Interviewer: What is the starting design, and how does it sit? The binder is an antibody Fv, and the target is the PH domain of human Sesquipedalian-1.

Target: PVDNAGFLYKKGGRHAAYHRRWFVLRGNMLFYFEDAASREPVGVIILEGCTVELVEAAEEFAFAVRFAGTRARTYVLAAESQDAMEGWVKALSRASF

Starting design: VH: QVQLQESGPGLVKPSETLSLTCTVSGFFDDDAIWHWVRQAPGKGLEWLGVIDVDGDADYNTPFTSRLTISVDTSKNQFSLKLSSVTAADTAVYYCARGEDGVLEHWGQGTLVTVSS VL: EIVLTQSPDFQSVTPKEKVTITCRASQSVRKHLHWYQQKPDQSPKLLIKHASELHSGIPSRFSGSGSGTDFTLTINSLEAEDAATYYCQQDFMWPLTFGQGTKLEIK

Backbone model:
């Protein structure tokens, strides 16, 4: 069963612009695909130990998934609406345990 | 202060590979991303692609099969190779530096002519 | 990809007039829309970033507005040196795209 799914805009690495990806949350695993019909994920983010925080001001509906420690990494994501962003932040925060 | 300078052959034969280098003065900033943009004579600006210091590139759709952008941080350079060129690839080629995809610093541009 | 359509393609203008150039995106780019000026035989120069933020060193007669899909570049009290081609550009989504350009001439 899927805990949450939907389109999000995702930045890649240091790149400034977004790619639109289909995200699927299952347990503590956040898969993302080129589109909803794709069979192979573009990537997977393992959420154990992450923090989820709002990314502000110039960027609507944006939030970050941050990791500290040996492989510190920040993923910047933006939803298509406020409701979608709030739903994702809630779901990802619960999955980070 | 960042300065960018394009270099390479100004004349390339059809079907061959166009190869350019952009040399960056000053720090090769970890935060910046480095672009190639071209402009055919009398035409508008066309974004070709971008690369970061880690070598992660994105390309404009028509060029995905022919274009390679690479970076050599030890030389403060990034490069463009465009294969199988035709007369339609004749243009002024610019390198540029940006932070959020905003192209704040541009090179002078170099004209590359594709002709027999 | 996101297509940017500028209007007009060309405009001949008298000095001291107010000039308005528009850029329309095929889908929302939020505030990720930037404006450049290019004079003949020169590299483009950044004027406005993030729809409305004047770039350092650019005269205050230039301004930008808009968000989403509809954007405007305004030149209050045009000067002779403003004769150039103007481009909008978005960096919301890859690939980055430019508008087709608007050429301004001075009468």
């Amino acid at each position: 069963p899927v805990d949450n799914a939907g389109f999000l805009y995702k930045k890649g690495g240091r790149h400034a612009a977004y790619h639109r990806r289909w995200f699927v949350l299952r347990g503590n695993m956040l898969f993302y695909f080129e589109d909803a019909a794709s069979r192979e994920p573009v990537g997977v983010i393992i959420l154990e130990g992450c923090t989820v925080e709002l990314v502000e001001a110039a960027e609507e509906f944006a939030f970050a998934v941050r990791f500290a420690g040996t492989r510190a990494r920040t993923y910047v994501l933006a939803a298509e609406s406020q409701d979608a962003m709030e739903g994702w932040v809630k779901a990802l925060s619960r999955a980070s345990f | 202060q960042v300065q960018l300078q394009e270099s390479g052959p100004g004349l390339v034969k059809p079907s061959e590979t166009l190869s350019l280098t952009c040399t960056v003065s000053g720090f090769f900033d970890d935060d910046a991303i480095w672009h190639w943009v071209r402009q055919a004579p009398g035409k508008g600006l066309e974004w070709l692609g971008v690369i970061d210091v880690d070598g992660d590139a994105d390309y404009n759709t028509p060029f995905t099969s022919r274009l390679t952008i690479s970076v050599d941080t030890s030389k403060n350079q990034f490069s463009l190779k465009l294969s199988s060129v035709t007369a339609a690839d004749t243009a002024v080629y610019y390198c540029a530096r940006g932070e959020d995809g905003v192209l704040e610093h541009w090179g002078q541009g170099t004209l590359v002519t594709v002709s027999s | 990809e996101i297509v940017l359509t500028q209007s007009p393609d060309f405009q001949s203008v008298t000095p001291k007039e107010k000039v308005t150039i528009t850029c329309r995106a095929s889908q929302s780019v939020r505030k990720h829309l930037h404006w450049y000026q290019q004079k003949p035989d020169q590299s483009p120069k950044l004027l406005i970033k993030h729809a409305s933020e004047l770039h350092s060193g650019i005269p205050s007669r230039f301004s930008g507005s808009g968000s989403g899909t509809d954007f405007t570049l305004t030149i209050n009290s045009l000067e002779a040196e403003d004769a150039a081609t103007y481009y909008c550009q978005q960096d919301f989504m890859w690939p980055l795209t430019f508008g087709q350009g608007t050429k301004l001439e001075i009468k």

Designer: Every structure and outcome here is computed, with no experiment to confirm it. Numbering runs sequentially along each chain. Heavy-chain aspartates gather around target Arg14, His15 and His19. The light chain's CDR-L3 lies against target Tyr9 and Ala17 through His19, while CDR-L1 reaches Glu59, Glu60 and Ala79.

Interviewer: What does light-chain tryptophan 94 to tyrosine do?

Designer: The calculation favors it, making this the best design so far. This CDR-L3 residue keeps its backbone hydrogen bond with target Tyr18 and trades a bond to Ala17's backbone for bonds to His15 and Ala16's backbone. A smaller ring with a hydroxyl seems to suit this loop.

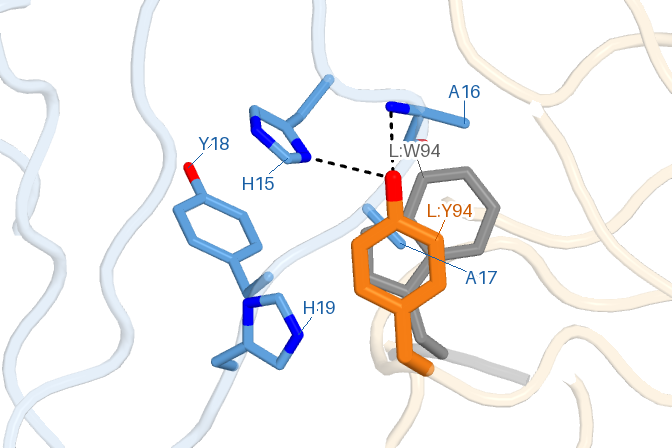
Light-chain tryptophan 94 to tyrosine beside target His15 through His19, with the old side chain gray, the new orange and the target blue. Each close-up shows one of several predicted models, with close polar atoms joined by dashes; the text counts only contacts that most of the models share.

Interviewer: And light-chain aspartate 91 to methionine with methionine 93 to tryptophan?

Designer: The pair is strongly disfavored. Asp91 only grazes target Ala16 and Ala17, and Met93 rests on Tyr9. Added bulk may crowd CDR-L3, but there is no reliable placement to show it.

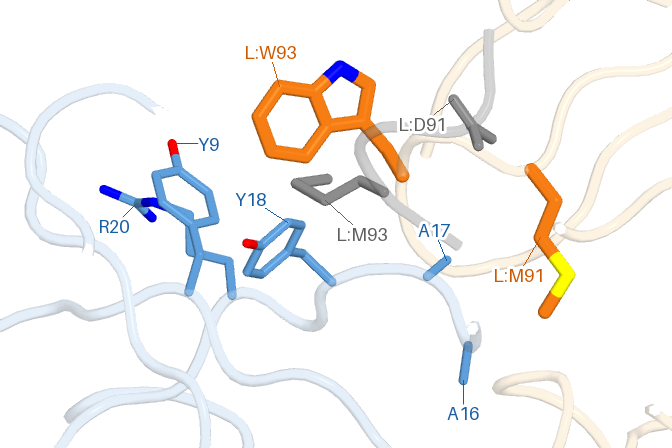
Light-chain aspartate 91 to methionine and methionine 93 to tryptophan, with target Tyr9, Ala16 and Ala17.

Interviewer: Light-chain arginine 30 to methionine with tyrosine 94 to leucine?

Designer: Binding is far less likely, by the model. Arg30 forms a salt bridge with target Glu59 and bonds to the backbones of Glu60 and Ala79. Methionine cannot do that, and leucine lacks tyrosine's hydroxyl, though the new contacts are uncertain.

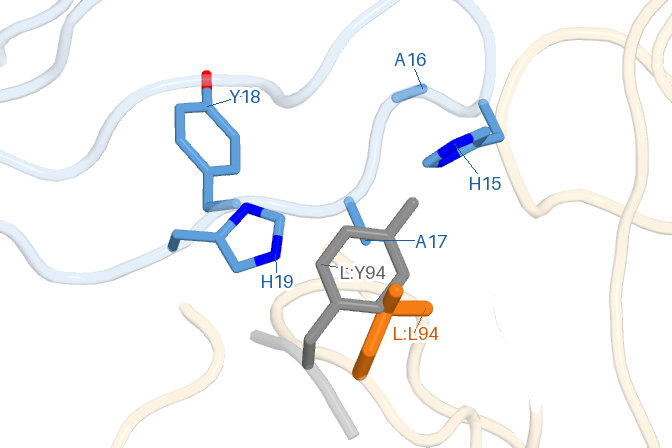
Light-chain tyrosine 94 to leucine, with target His15 through His19.

Interviewer: What about light-chain histidine 32 to phenylalanine?

Designer: The calculation disfavors it. A hydrogen bond from CDR-L1 to target Glu59 becomes simple packing, and heavy-chain Asp52 loses a salt bridge to target Arg14. The glutamate probably prefers a polar partner.

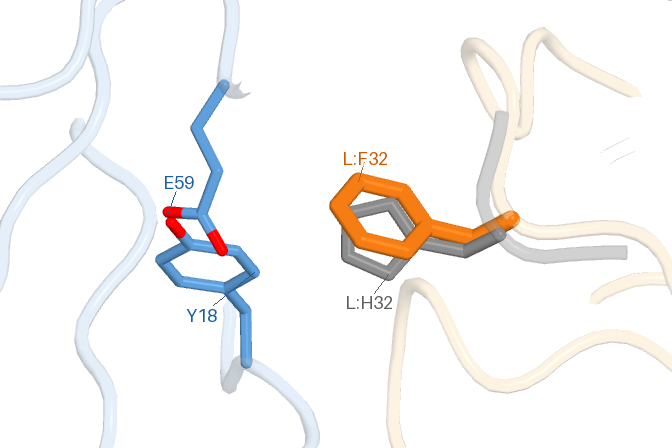
Light-chain histidine 32 to phenylalanine, with target Tyr18 and Glu59.

Interviewer: Heavy-chain aspartate 100 to tyrosine with light-chain tyrosine 94 to leucine?

Designer: That is heavily disfavored. Asp100, in CDR-H3, only brushes target Lys11, His15 and Ala16, whereas Tyr94 is closely engaged. The model cannot place this variant reliably, and either substitution could be responsible.

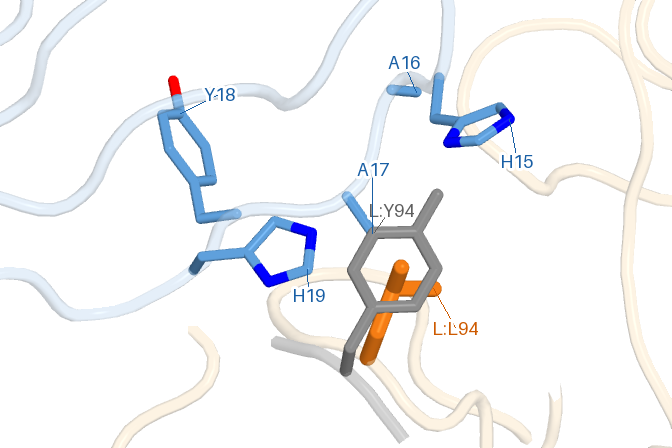
Light-chain tyrosine 94 to leucine near target His15 through His19.

Interviewer: Light-chain arginine 30 to asparagine with phenylalanine 92 to leucine?

Designer: By the model, this is much less likely to bind. Asparagine lacks arginine's reach and charge toward target Glu59, and leucine removes a ring that lies against target Tyr9 and Tyr18. Both losses may matter, but the resulting arrangement is uncertain.

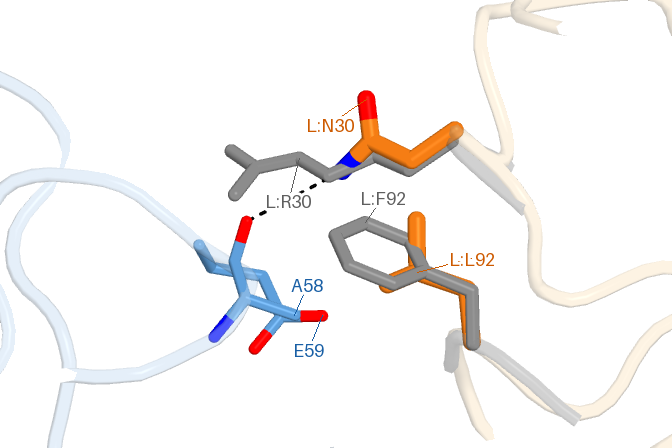
Light-chain arginine 30 to asparagine and phenylalanine 92 to leucine, with target Ala58 and Glu59 and the old binder overlaid on the new pose.

Interviewer: Heavy-chain isoleucine 33 to valine with light-chain tyrosine 94 to phenylalanine?

Designer: The calculation sees little difference, so neither is kept. In CDR-H1, valine still touches target Arg14 but no longer Ala16. Phenylalanine loses the hydroxyl's bonds yet lies against target His15, Ala17 and His19. A new salt bridge from heavy-chain Asp31 to target Arg14 may compensate, although Asp52 loses its own.

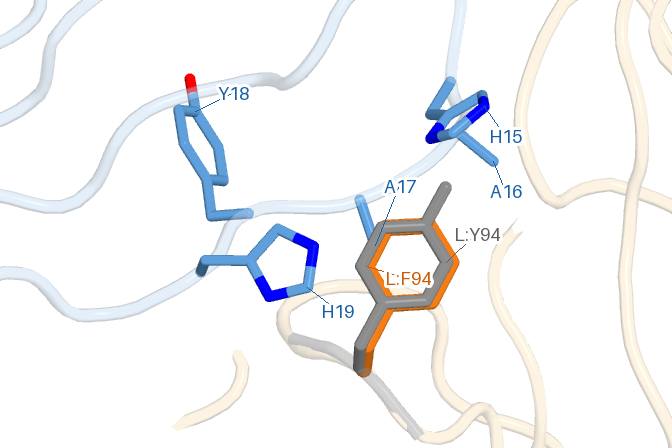
Light-chain tyrosine 94 to phenylalanine, with target His15 through His19.

Interviewer: Light-chain histidine 32 to arginine with methionine 93 to leucine?

Designer: This is more likely to bind, by the model, and both join Tyr94 in the best design so far. Arg32 makes a salt bridge with target Glu59 and bonds to Ala16's backbone, despite the positive Lys11 nearby. Leu93 extends the packing from target Tyr9 to Tyr18 and His19. Either could account for the gain.

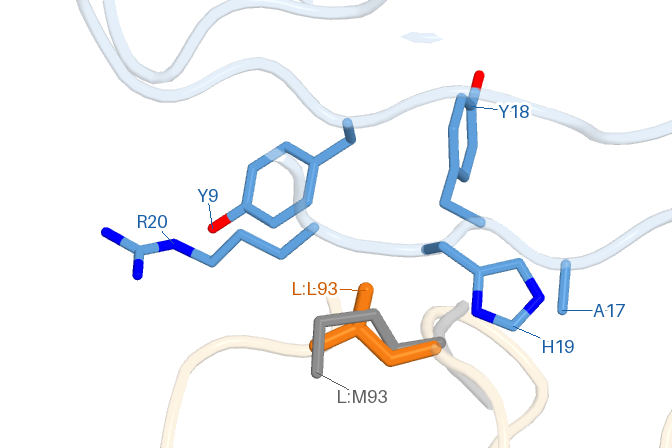
Light-chain methionine 93 to leucine, with target Tyr9, Tyr18 and His19.

Interviewer: And light-chain tyrosine 94 to phenylalanine alone?

Designer: It is disfavored by the calculation. The ring touches the same target residues, but the hydrogen bond to His15 disappears, suggesting that the hydroxyl contributes.

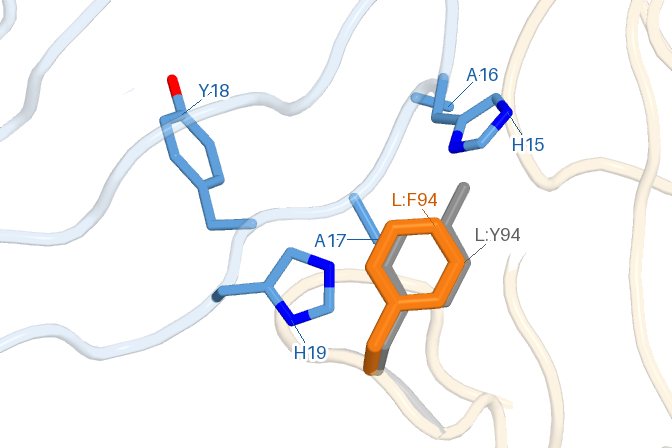
Light-chain tyrosine 94 to phenylalanine beside target His15, Ala17 and His19.

Interviewer: What if light-chain aspartate 91 to asparagine accompanies tyrosine 94 to phenylalanine?

Designer: The model rates that level with the best design so far, which stays. Asn91 bonds to the backbone of target Ala16, while Phe94 loses touch with His15. Given the previous round, asparagine may offset the missing hydroxyl.

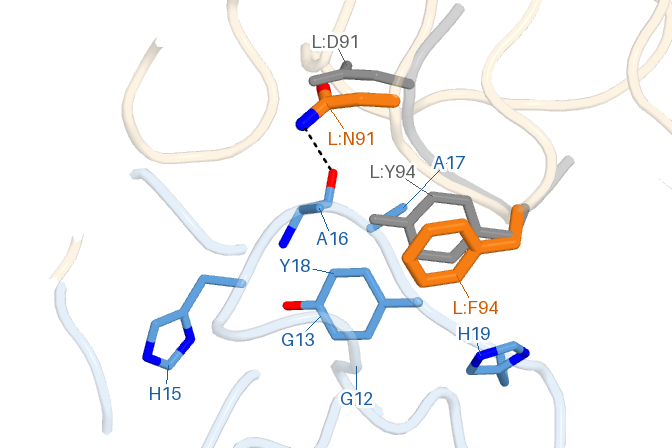
Light-chain aspartate 91 to asparagine and tyrosine 94 to phenylalanine, with target Gly12 and His15 through His19.

Interviewer: Heavy-chain aspartate 31 to asparagine with light-chain tyrosine 94 to phenylalanine?

Designer: Binding is about as likely, by the model, so neither is carried forward. Position 31, in CDR-H1, gives up a salt bridge to target Arg14, and Phe94 cannot bond to His15. The contacts do not explain why the design holds level.

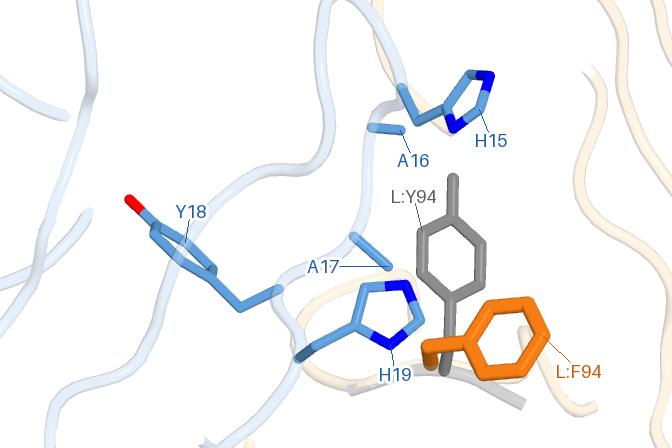
Light-chain tyrosine 94 to phenylalanine near target His15 through His19.

Interviewer: Heavy-chain aspartate 52 to isoleucine with light-chain tyrosine 94 to leucine?

Designer: The calculation strongly disfavors them. Ile52, in CDR-H2, touches target Arg14 and His15 but removes a negative charge beside the arginine. Leu94 keeps the backbone bond to target Tyr18 and loses His15. Nonpolar contact seems a poor replacement here.

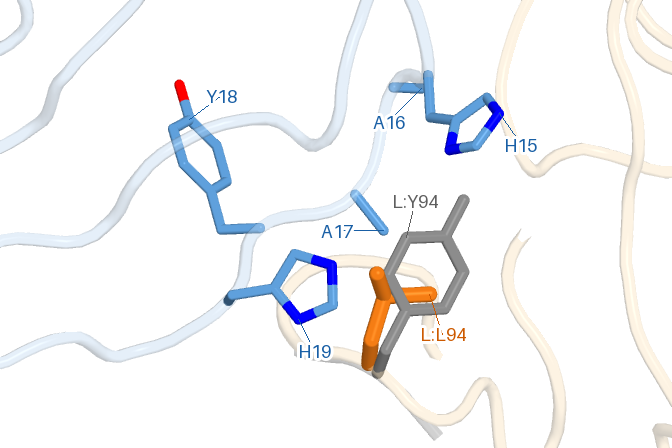
Light-chain tyrosine 94 to leucine beside target His15 through His19.

Interviewer: Heavy-chain aspartate 54 to glutamine with glycine 101 to glutamine?

Designer: The model makes this less likely to bind. Gln101 gains contact with target Ala16 and Ala17, but Gln54 forfeits a salt bridge to Arg14. The lost charge may outweigh the packing, or CDR-H3 may need glycine's flexibility.

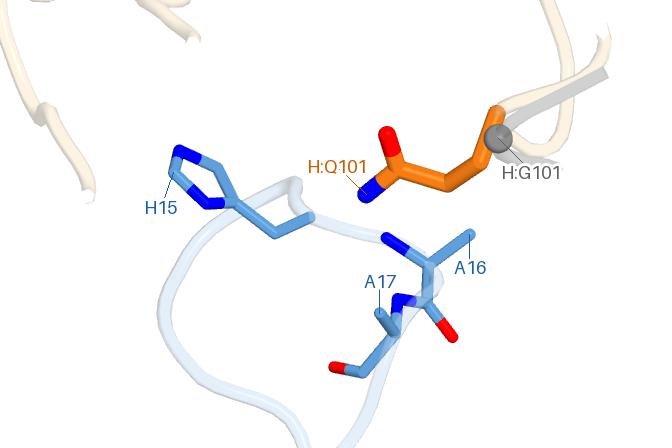
Heavy-chain glycine 101 to glutamine, with target His15, Ala16 and Ala17.

Interviewer: Heavy-chain aspartate 31 to asparagine with light-chain aspartate 91 to asparagine?

Designer: This pair is favored by the calculation and is kept. Asn31 loses the salt bridge to target Arg14, and Asn91, like the aspartate, only skims Ala16 and Ala17. Heavy-chain Asp52 gains a bond to Arg14's backbone, but the contacts explain little. The result fits each asparagine appearing to offset Phe94 earlier.

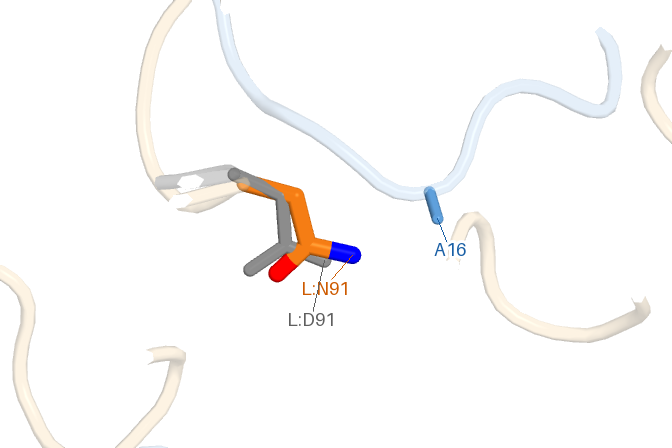
Light-chain aspartate 91 to asparagine, with target Ala16.

Interviewer: Which design ranks best overall?

Designer: That one, which by the model is far more likely to bind than the start. It carries heavy-chain Asn31 and light-chain Arg32, Asn91, Leu93 and Tyr94, and its interface is confidently predicted.

Final design: VH: QVQLQESGPGLVKPSETLSLTCTVSGFFDDNAIWHWVRQAPGKGLEWLGVIDVDGDADYNTPFTSRLTISVDTSKNQFSLKLSSVTAADTAVYYCARGEDGVLEHWGQGTLVTVSS VL: EIVLTQSPDFQSVTPKEKVTITCRASQSVRKRLHWYQQKPDQSPKLLIKHASELHSGIPSRFSGSGSGTDFTLTINSLEAEDAATYYCQQNFLYPLTFGQGTKLEIK

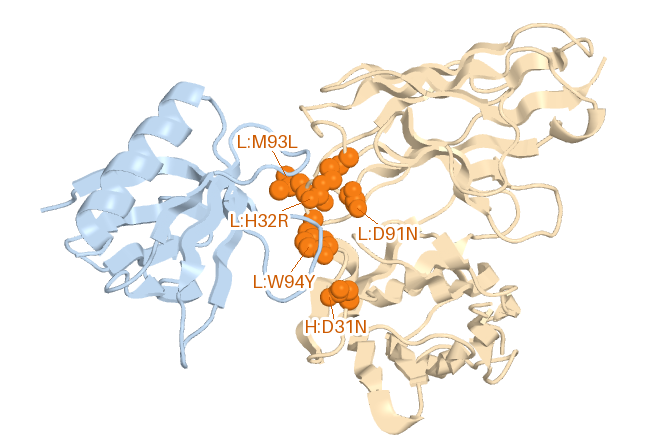
The whole final complex, with the target pale blue, the binder pale orange and side chains that differ from the start as orange spheres.

Interviewer: So what does this target want from a binder?

Designer: The predictions favor heavy-chain aspartates at 52, 54 and 58 facing target Arg14, His15 and His19, but neutral asparagines at the marginal heavy-chain 31 and light-chain 91. On the light chain, they favor arginines at 30 and 32 toward target Glu59 and Glu60, hydrophobic Phe92 and Leu93 against target Tyr9 and Tyr18, and Tyr94 bonding to target His15.

They disfavor phenylalanine alone at light-chain 32 or 94. Judging from paired substitutions only, they also argue against leucine at light-chain 92 or 94, extra bulk at 91 and 93, and replacing light-chain Arg30 or heavy-chain Asp52 or Asp54.